# Refining a minibinder against a hemerythrin-like protein

The target was a hemerythrin-like domain-containing protein from Sulfuricellaceae.

Target sequence: MDRTMKIEFAWKDETHLLHLPEMDATHREFVDLLLRAQRAPDGELAQCLDSLLDHTRAHFKHESGMMSACGLSSRAEHEAEHQRILGELGRMRARAEGSRTAFVRAYLVEAVPDWFRTHLATMDSDLAAKYRQAFP

Starting binder sequence: DDDDDFEDIFAFLERFGGNDKLARLAFKIFFLRQELRALLRRYRNLKRNGQPDPRTRRRMEARYKYLIRRIKEAFRELREALKEARR

A model of the two together, with the target as the first chain:
């Protein structure tokens, strides 16, 4: 392993921007909290995950209101994915205390960037488009 | 159940904790499989309540194909990393 530097996850406009300011702002905040959790020492990991969970719950609640307001036809699918994400984060939070945090760190580094990107590109993109259409 | 699956991968990583690349690939595969399982459960639930509308079906099928491709790619990478680790 002659090159040990890995390309770190970061906010990228071309990937993450949906051009709906309130969603974009809260998605940027999620990325900031994610990066903070990825860098946290073991003793601070649980607190960082609490912050990430609290932010994610509030963000998903706001999106639920947006989906209702614009009559999004895919709402049931979108809400189910939100519940899956919250459950997964909660299980990781439960494992953030103790001597075996490597699993939680791998989740934050490998899994979260991937499902975040996919969720934004598919479900949140659909919501943003429908919301703009309903509230020009 | 999901808790047993997490404990299994945790035990696996203790055996490979010294090889960062193998650990990251194992996590990638594990989480991709968890996403696939959740997708399949949701699809089965929608079928019990009637056929999902065509737009929802197409999105779920596209996501299924994406996850399968990603899992196959990750397994290929894992096999190559294991060969490299034996040398």
């Amino acid at each position: 392993m002659d090159r040990t530097m890995k390309i770190e996850f970061a906010w990228k406009d071309e990937t993450h921007l949906l051009h709906l300011p309130e969603m974009d702002a809260t998605h940027r905040e999620f990325v900031d909290l994610l990066l903070r959790a990825q860098r946290a020492p073991d003793g601070e990991l649980a607190q960082c995950l609490d912050s990430l969970l609290d932010h994610t719950r509030a963000h998903f609640k706001h999106e639920s209101g947006m989906m209702s307001a614009c009559g999004l036809s895919s709402r049931a699918e979108h809400e189910a994915e939100h519940q899956r994400i919250l459950g997964e984060l909660g299980r990781m939070r439960a494992r953030a205390e103790g001597s075996r945090t490597a699993f939680v760190r791998a989740y934050l580094v490998e899994a979260v960037p991937d499902w975040f990107r996919t969720h934004l590109a598919t479900m949140d993109s659909d919501l943003a488009a429908k919301y703009r259409q309903a509230f020009p | 159940d999901d808790d047993d699956d997490f404990e299994d991968i945790f035990a696996f990583l203790e055996r490979f904790g010294g090889n960062d690349k193998l650990a990251r690939l194992a996590f990638k595969i594990f989480f991709l499989r968890q996403e696939l399982r959740a997708l399949l459960r949701r699809y089965r639930n929608l079928k019990r309540n009637g056929q999902p509308d065509p737009r929802t079906r197409r999105r779920m099928e596209a996501r299924y194909k994406y996850l399968i491709r990603r899992i196959k790619e990750a397994f290929r990478e894992l096999r190559e990393a294991l060969k490299e680790a034996r040398r």

All structures and outcomes were computed, not measured, with each effect judged by comparing predicted interfaces.

## Contacts along the three binder helices

The first step put asparagine in place of Asp3, a helix 1 residue that formed a salt bridge with the target's Arg95. Predicted binding was about the same, and the starting design remained the running best. The neutral Asn3 only grazed target Arg91, which suggested that the bridge had contributed little.

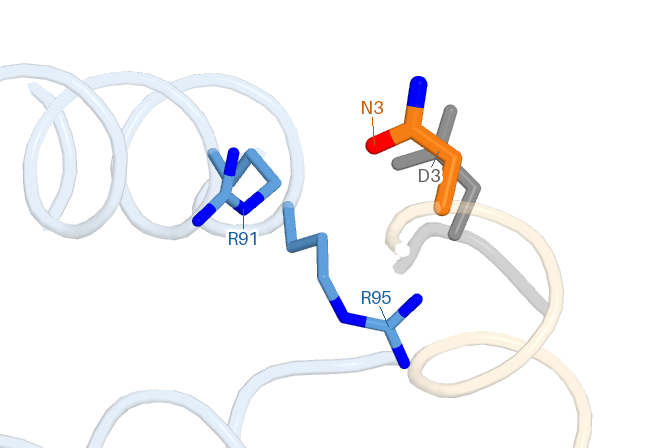
Asparagine (orange) in place of binder Asp3 (gray), with target Arg91 and Arg95 (blue). Only one of the repeated predictions is pictured each time, with dashes for its possible hydrogen bonds; the description keeps to bonds found in a majority of the models.

The next step combined histidine in place of Glu7, tyrosine in place of Glu35 and phenylalanine in place of Tyr66, on helices 1, 2 and 3 respectively. Glu7 had brushed target Arg95, Glu35 had paired with target Arg84 near the like charges of Glu81 and Asp114, and Tyr66 had hydrogen-bonded to that same aspartate. Predicted affinity hardly moved, and the substitutions were dropped. His7 made no steady contact, Tyr35 lay against target Glu81, Arg84, Trp115 and Thr118, hydrogen-bonding to Glu81, and Phe66 met Thr118 too. New packing may have offset the lost polar interactions.

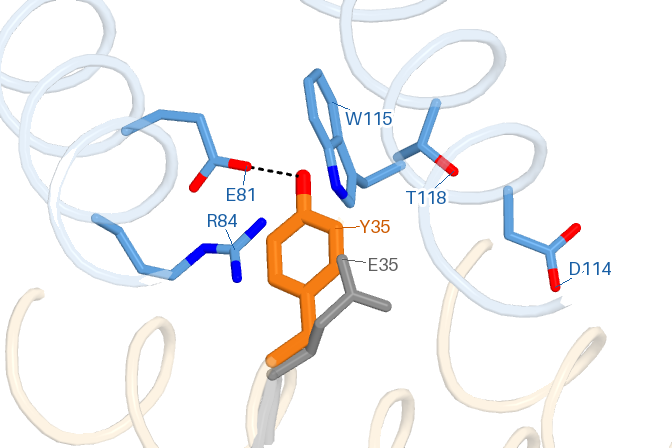
Tyrosine in place of binder Glu35, with target Glu81, Arg84, Asp114, Trp115 and Thr118.

Helix 2 then received histidine in place of Arg24, phenylalanine in place of Glu35 and arginine in place of Leu46. Arg24 had bridged to target Glu110 while lying near the positive target Lys6. Glu35 still paired with target Arg84 beside two acids, and Leu46 had no steady partner. Predicted binding was far stronger, and this design became the running best.

In a shifted pose, His24 touched target Ala106 and hydrogen-bonded to Glu110, Phe35 rested on target Ala111, Asp114 and Trp115, and Arg46 formed a salt bridge with target Glu77. Relief of charge repulsion, aromatic packing and the new bridge could all have helped, but their shares could not be separated.

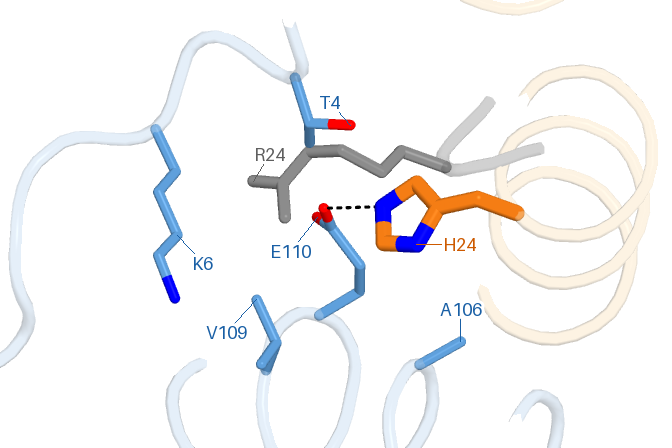
Histidine in place of binder Arg24, with target Thr4, Lys6, Ala106, Val109 and Glu110.

On helix 3, glutamate in place of Arg55 reversed a charge that lightly touched target Ser125 and Asp126. Predicted affinity decreased sharply, and arginine stayed. The variant could not be placed reliably on the target. Repulsion from target Asp126 was possible, but so faint a contact did not explain the size of the loss.

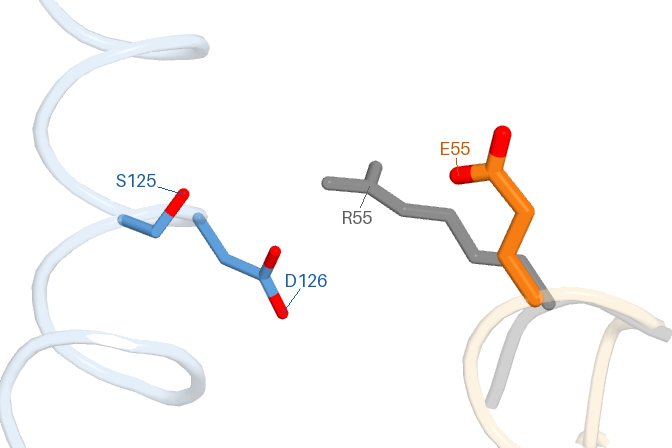
Glutamate in place of binder Arg55, overlaid on the earlier pose, with target Ser125 and Asp126.

## The aromatic residues of helices 2 and 3

Valine in place of Phe27 altered a helix 2 residue that lay against target Ala102, Phe103 and Ala106. The variant had weaker predicted binding and was set aside. Val27 still reached target Phe103 and Ala106 but lost Ala102, and the pose shifted. A short, branched side chain probably could not cover the surface that the small alanines left open to a ring.

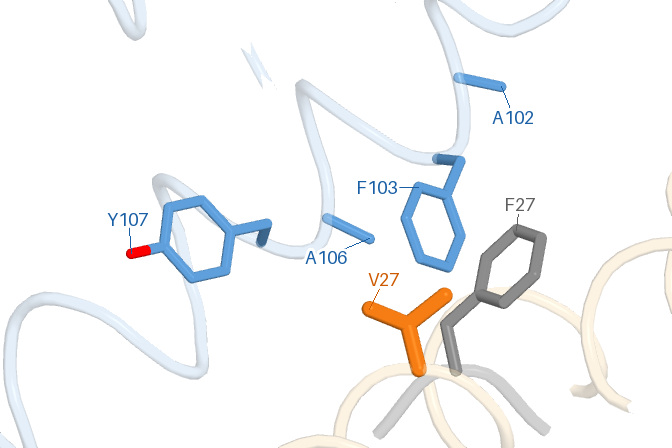
Valine in place of binder Phe27, with target Ala102, Phe103, Ala106 and Tyr107.

The following step put methionine in place of Tyr66, which by now only skimmed target Asp114 and Arg117. Predicted affinity increased, giving a new running best. Met66 itself had no steady target contact, but binder Phe35 exchanged target Ala111 for Arg84 and Thr118, and binder Ala38 also reached Arg84. Binder Arg59 lost its contacts with target Thr122 and Asp126. The benefit was probably indirect, perhaps from a better seating of helix 2.

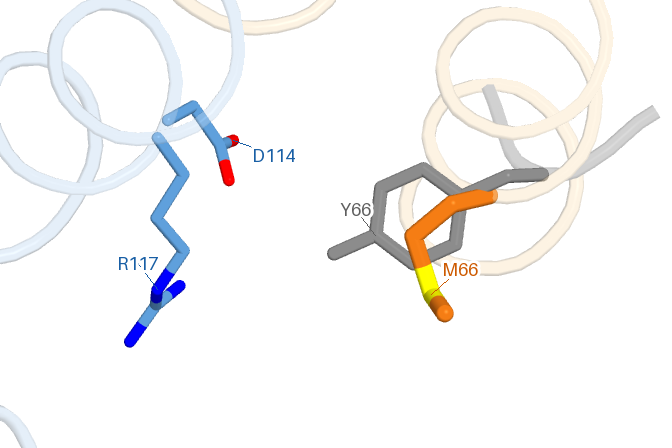
Methionine in place of binder Tyr66, with target Asp114 and Arg117.

With Met66 present, valine in place of Phe27 was tried again, the ring still covering target Ala102, Phe103 and Ala106. Predicted binding was much weaker, so phenylalanine was retained. Valine again missed target Ala102, and the salt bridges from binder Lys28 to target Glu110 and from binder Arg42 to target Glu77 disappeared. The ring may have helped to position the whole helix.

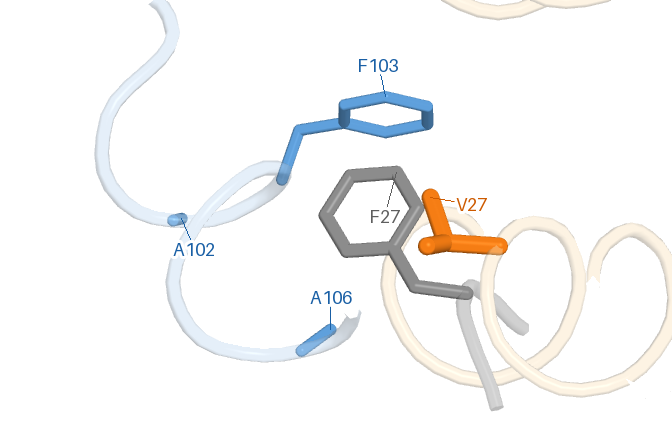
Valine in place of binder Phe27, with target Ala102, Phe103 and Ala106.

## Around the target's Phe103 and Glu110

One step brought together glutamine in place of Glu7, alanine in place of Phe10 and glutamine in place of Arg46. On helix 1, Glu7 had bridged to target Arg100 and Phe10 had packed against target Arg100 and Phe103, while on helix 2, Arg46 had paired with target Glu77. A large decrease in predicted affinity left the running best unchanged. Gln7 and Ala10 had no steady partners, and Gln46 merely brushed target Glu77. The loss of salt bridges, of aromatic packing or of both could have been responsible.

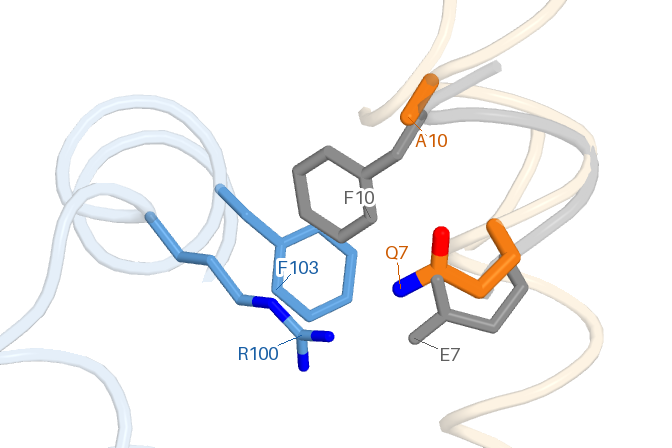
Alanine in place of binder Phe10 and glutamine in place of binder Glu7, with target Arg100 and Phe103.

Next came arginine in place of Lys28, a helix 2 residue that lay against target Glu110 in a salt bridge. Predicted binding became far weaker, and lysine was kept. No dependable pose emerged, so contacts could not explain the result. Preserving the charge was evidently not enough.

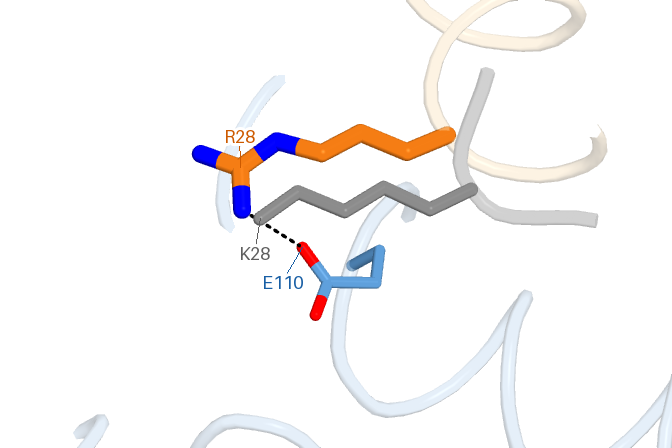
Arginine in place of binder Lys28, with target Glu110.

Histidine in place of Phe10 changed only the ring resting on target Arg100 and Phe103. Predicted affinity decreased, and the substitution was discarded. His10 held target Arg100 but lost Phe103, while binder Phe6 lost target Met92 and Arg95. The smaller, more polar ring probably suited this hydrophobic patch less well.

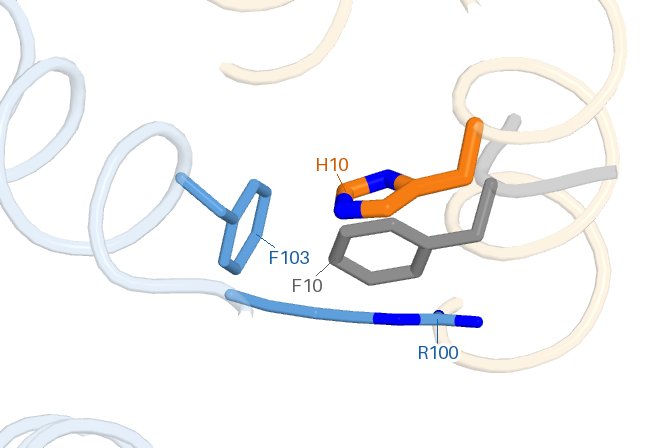
Histidine in place of binder Phe10, with target Arg100 and Phe103.

Another step put leucine in place of Phe30, which touched target Phe103 from helix 2. The result was much weaker predicted binding, and Phe30 stayed. The pose was too uncertain for contacts to be read. Since leucine is also hydrophobic, the size or flat shape of the ring may have been what mattered.

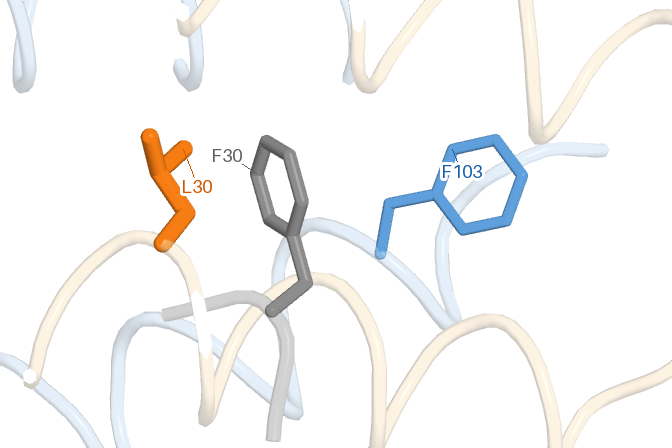
Leucine in place of binder Phe30, with target Phe103.

## The polar flank and the hydrophobic patch

Glutamine in place of Arg63 changed a helix 3 residue that formed a salt bridge with target Asp114 and hydrogen-bonded both to its backbone and to target Thr118. Predicted binding was weaker, and the running best stood. Gln63 preserved the packing and hydrogen bond with target Thr118 but lost Asp114, suggesting that arginine's charge and reach were useful here.

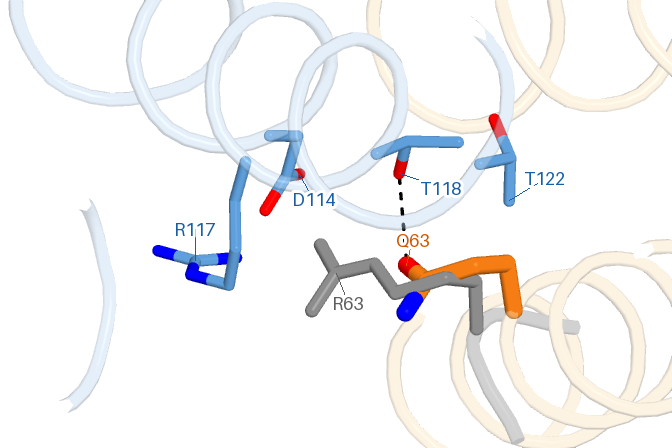
Glutamine in place of binder Arg63, with target Asp114, Arg117, Thr118 and Thr122.

On helix 1, isoleucine in place of Phe6 removed a ring that touched target Met92, Arg95 and Phe103. Predicted affinity increased, and the variant became the running best. Of those partners, Ile6 kept only Phe103, so the contacts did not explain the gain.

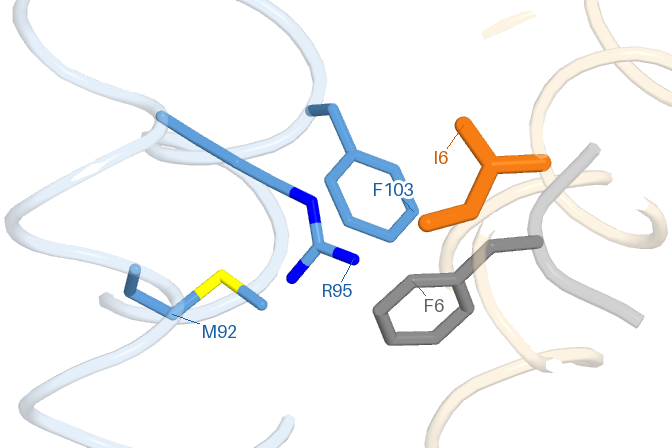
Isoleucine in place of binder Phe6, with target Met92, Arg95 and Phe103.

A further step introduced aspartate in place of Glu7, aspartate in place of Lys21 and glutamate in place of Arg55. Glu7 had bridged to target Arg100, Lys21 on helix 2 had grazed target Thr4, and Arg55 no longer had a steady contact. Predicted binding was essentially unchanged, and none was carried forward. Asp7 kept the bridge, Asp21 and Glu55 had no steady partners, and binder Arg63 lost its bridge to target Asp114. Glu55 may have been tolerated this time because the position had disengaged, although the accompanying substitutions could have masked a cost.

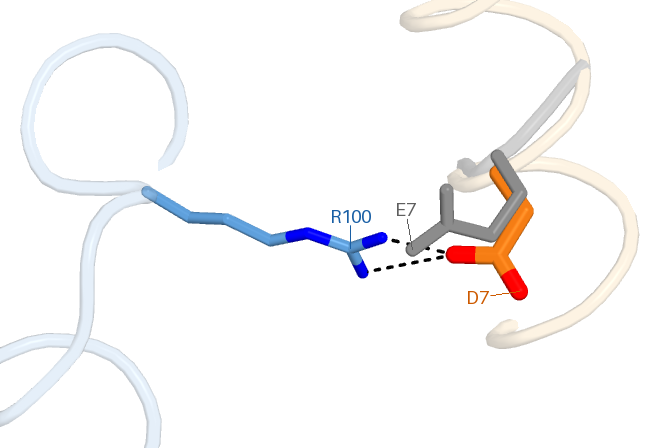
Aspartate in place of binder Glu7, with target Arg100.

Leucine in place of Phe10 was then combined with aspartate in place of Lys21 and arginine in place of Lys28. Phe10 had rested on target Arg100 and Phe103, Lys21 had skimmed target Thr4, and Lys28 had lain against target Glu110. Predicted affinity decreased, and the set was dropped. Leu10 only brushed target Arg100, Asp21 still skimmed target Thr4, and Arg28 bridged to target Glu110 but approached the like charge of target Lys6. Lost packing against target Phe103 or an unfavorable arginine could have accounted for the decrease.

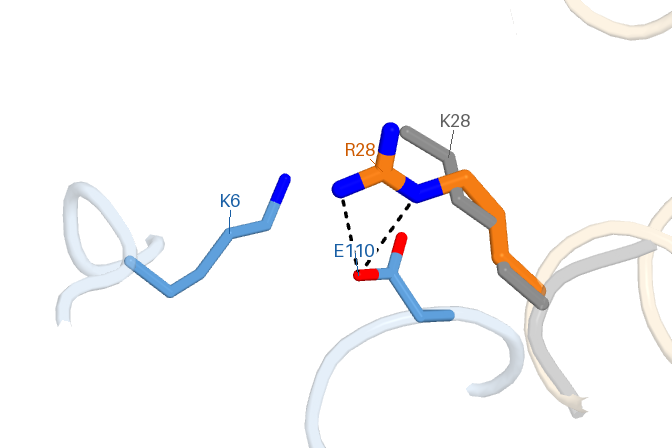
Arginine in place of binder Lys28, with target Lys6 and Glu110.

Proline in place of Asp2 was tried with valine in place of Phe27 and arginine in place of Lys28. Asp2 on helix 1 had lacked a steady partner, Phe27 had covered target Ala102, Phe103 and Ala106, and Lys28 had touched target Glu110. Predicted binding was far weaker, and the running best was retained. In a shifted pose, Pro2 grazed target Arg91, Val27 traded target Ala102 for Tyr107, and Arg28 bridged to target Glu110. Binder Phe30 and Phe31 lost target Phe103 and Ala106 respectively. Disturbed aromatic packing was a likely cause, consistent with the earlier valine variants, though no substitution was isolated here.

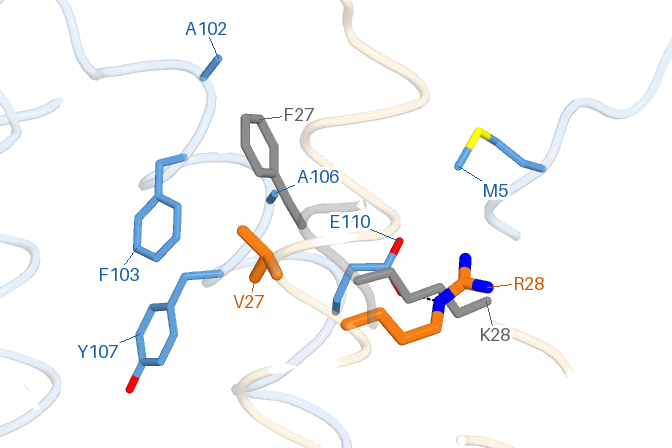
Valine in place of binder Phe27 and arginine in place of binder Lys28, with target Met5, Ala102, Phe103, Ala106, Tyr107 and Glu110.

## The whole interface

The best design overall carried Ile6, His24, Phe35, Arg46 and Met66, and its predicted binding was far stronger than that of the start, with a confidently modelled interface.

Final binder sequence: DDDDDIEDIFAFLERFGGNDKLAHLAFKIFFLRQFLRALLRRYRNRKRNGQPDPRTRRRMEARYKMLIRRIKEAFRELREALKEARR

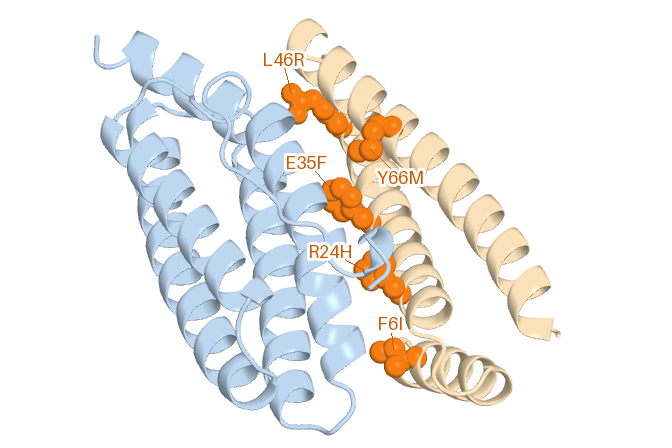
The final complex, with the target pale blue, the binder pale orange and the side chains that differ from the start as orange spheres.

The predictions favored a hydrophobic cluster around target Phe103, built from binder Ile6, Phe10, Phe27, Phe30 and Phe31. Phenylalanine was preferred to the alternatives tried at positions 10, 27 and 30, whereas isoleucine did better at 6, and position 31 was never varied. Binder Phe35 covered a second patch at target Arg84, Asp114, Trp115 and Thr118, though its benefit was seen only together with His24 and Arg46.

Around this packing, the predictions favored polar and basic partners for the target's acids: binder His24 and Lys28 at target Glu110, binder Arg42 and Arg46 at target Glu77, and binder Arg63 and Arg70 at target Asp114. An acid at binder position 7 paired with target Arg100, and methionine was preferred to tyrosine at binder position 66. The binder changes to avoid were smaller side chains at 10, 27 and 30, arginine at 28 and loss of the charge at 63, while glutamate at 55 was costly in one setting and tolerated in another.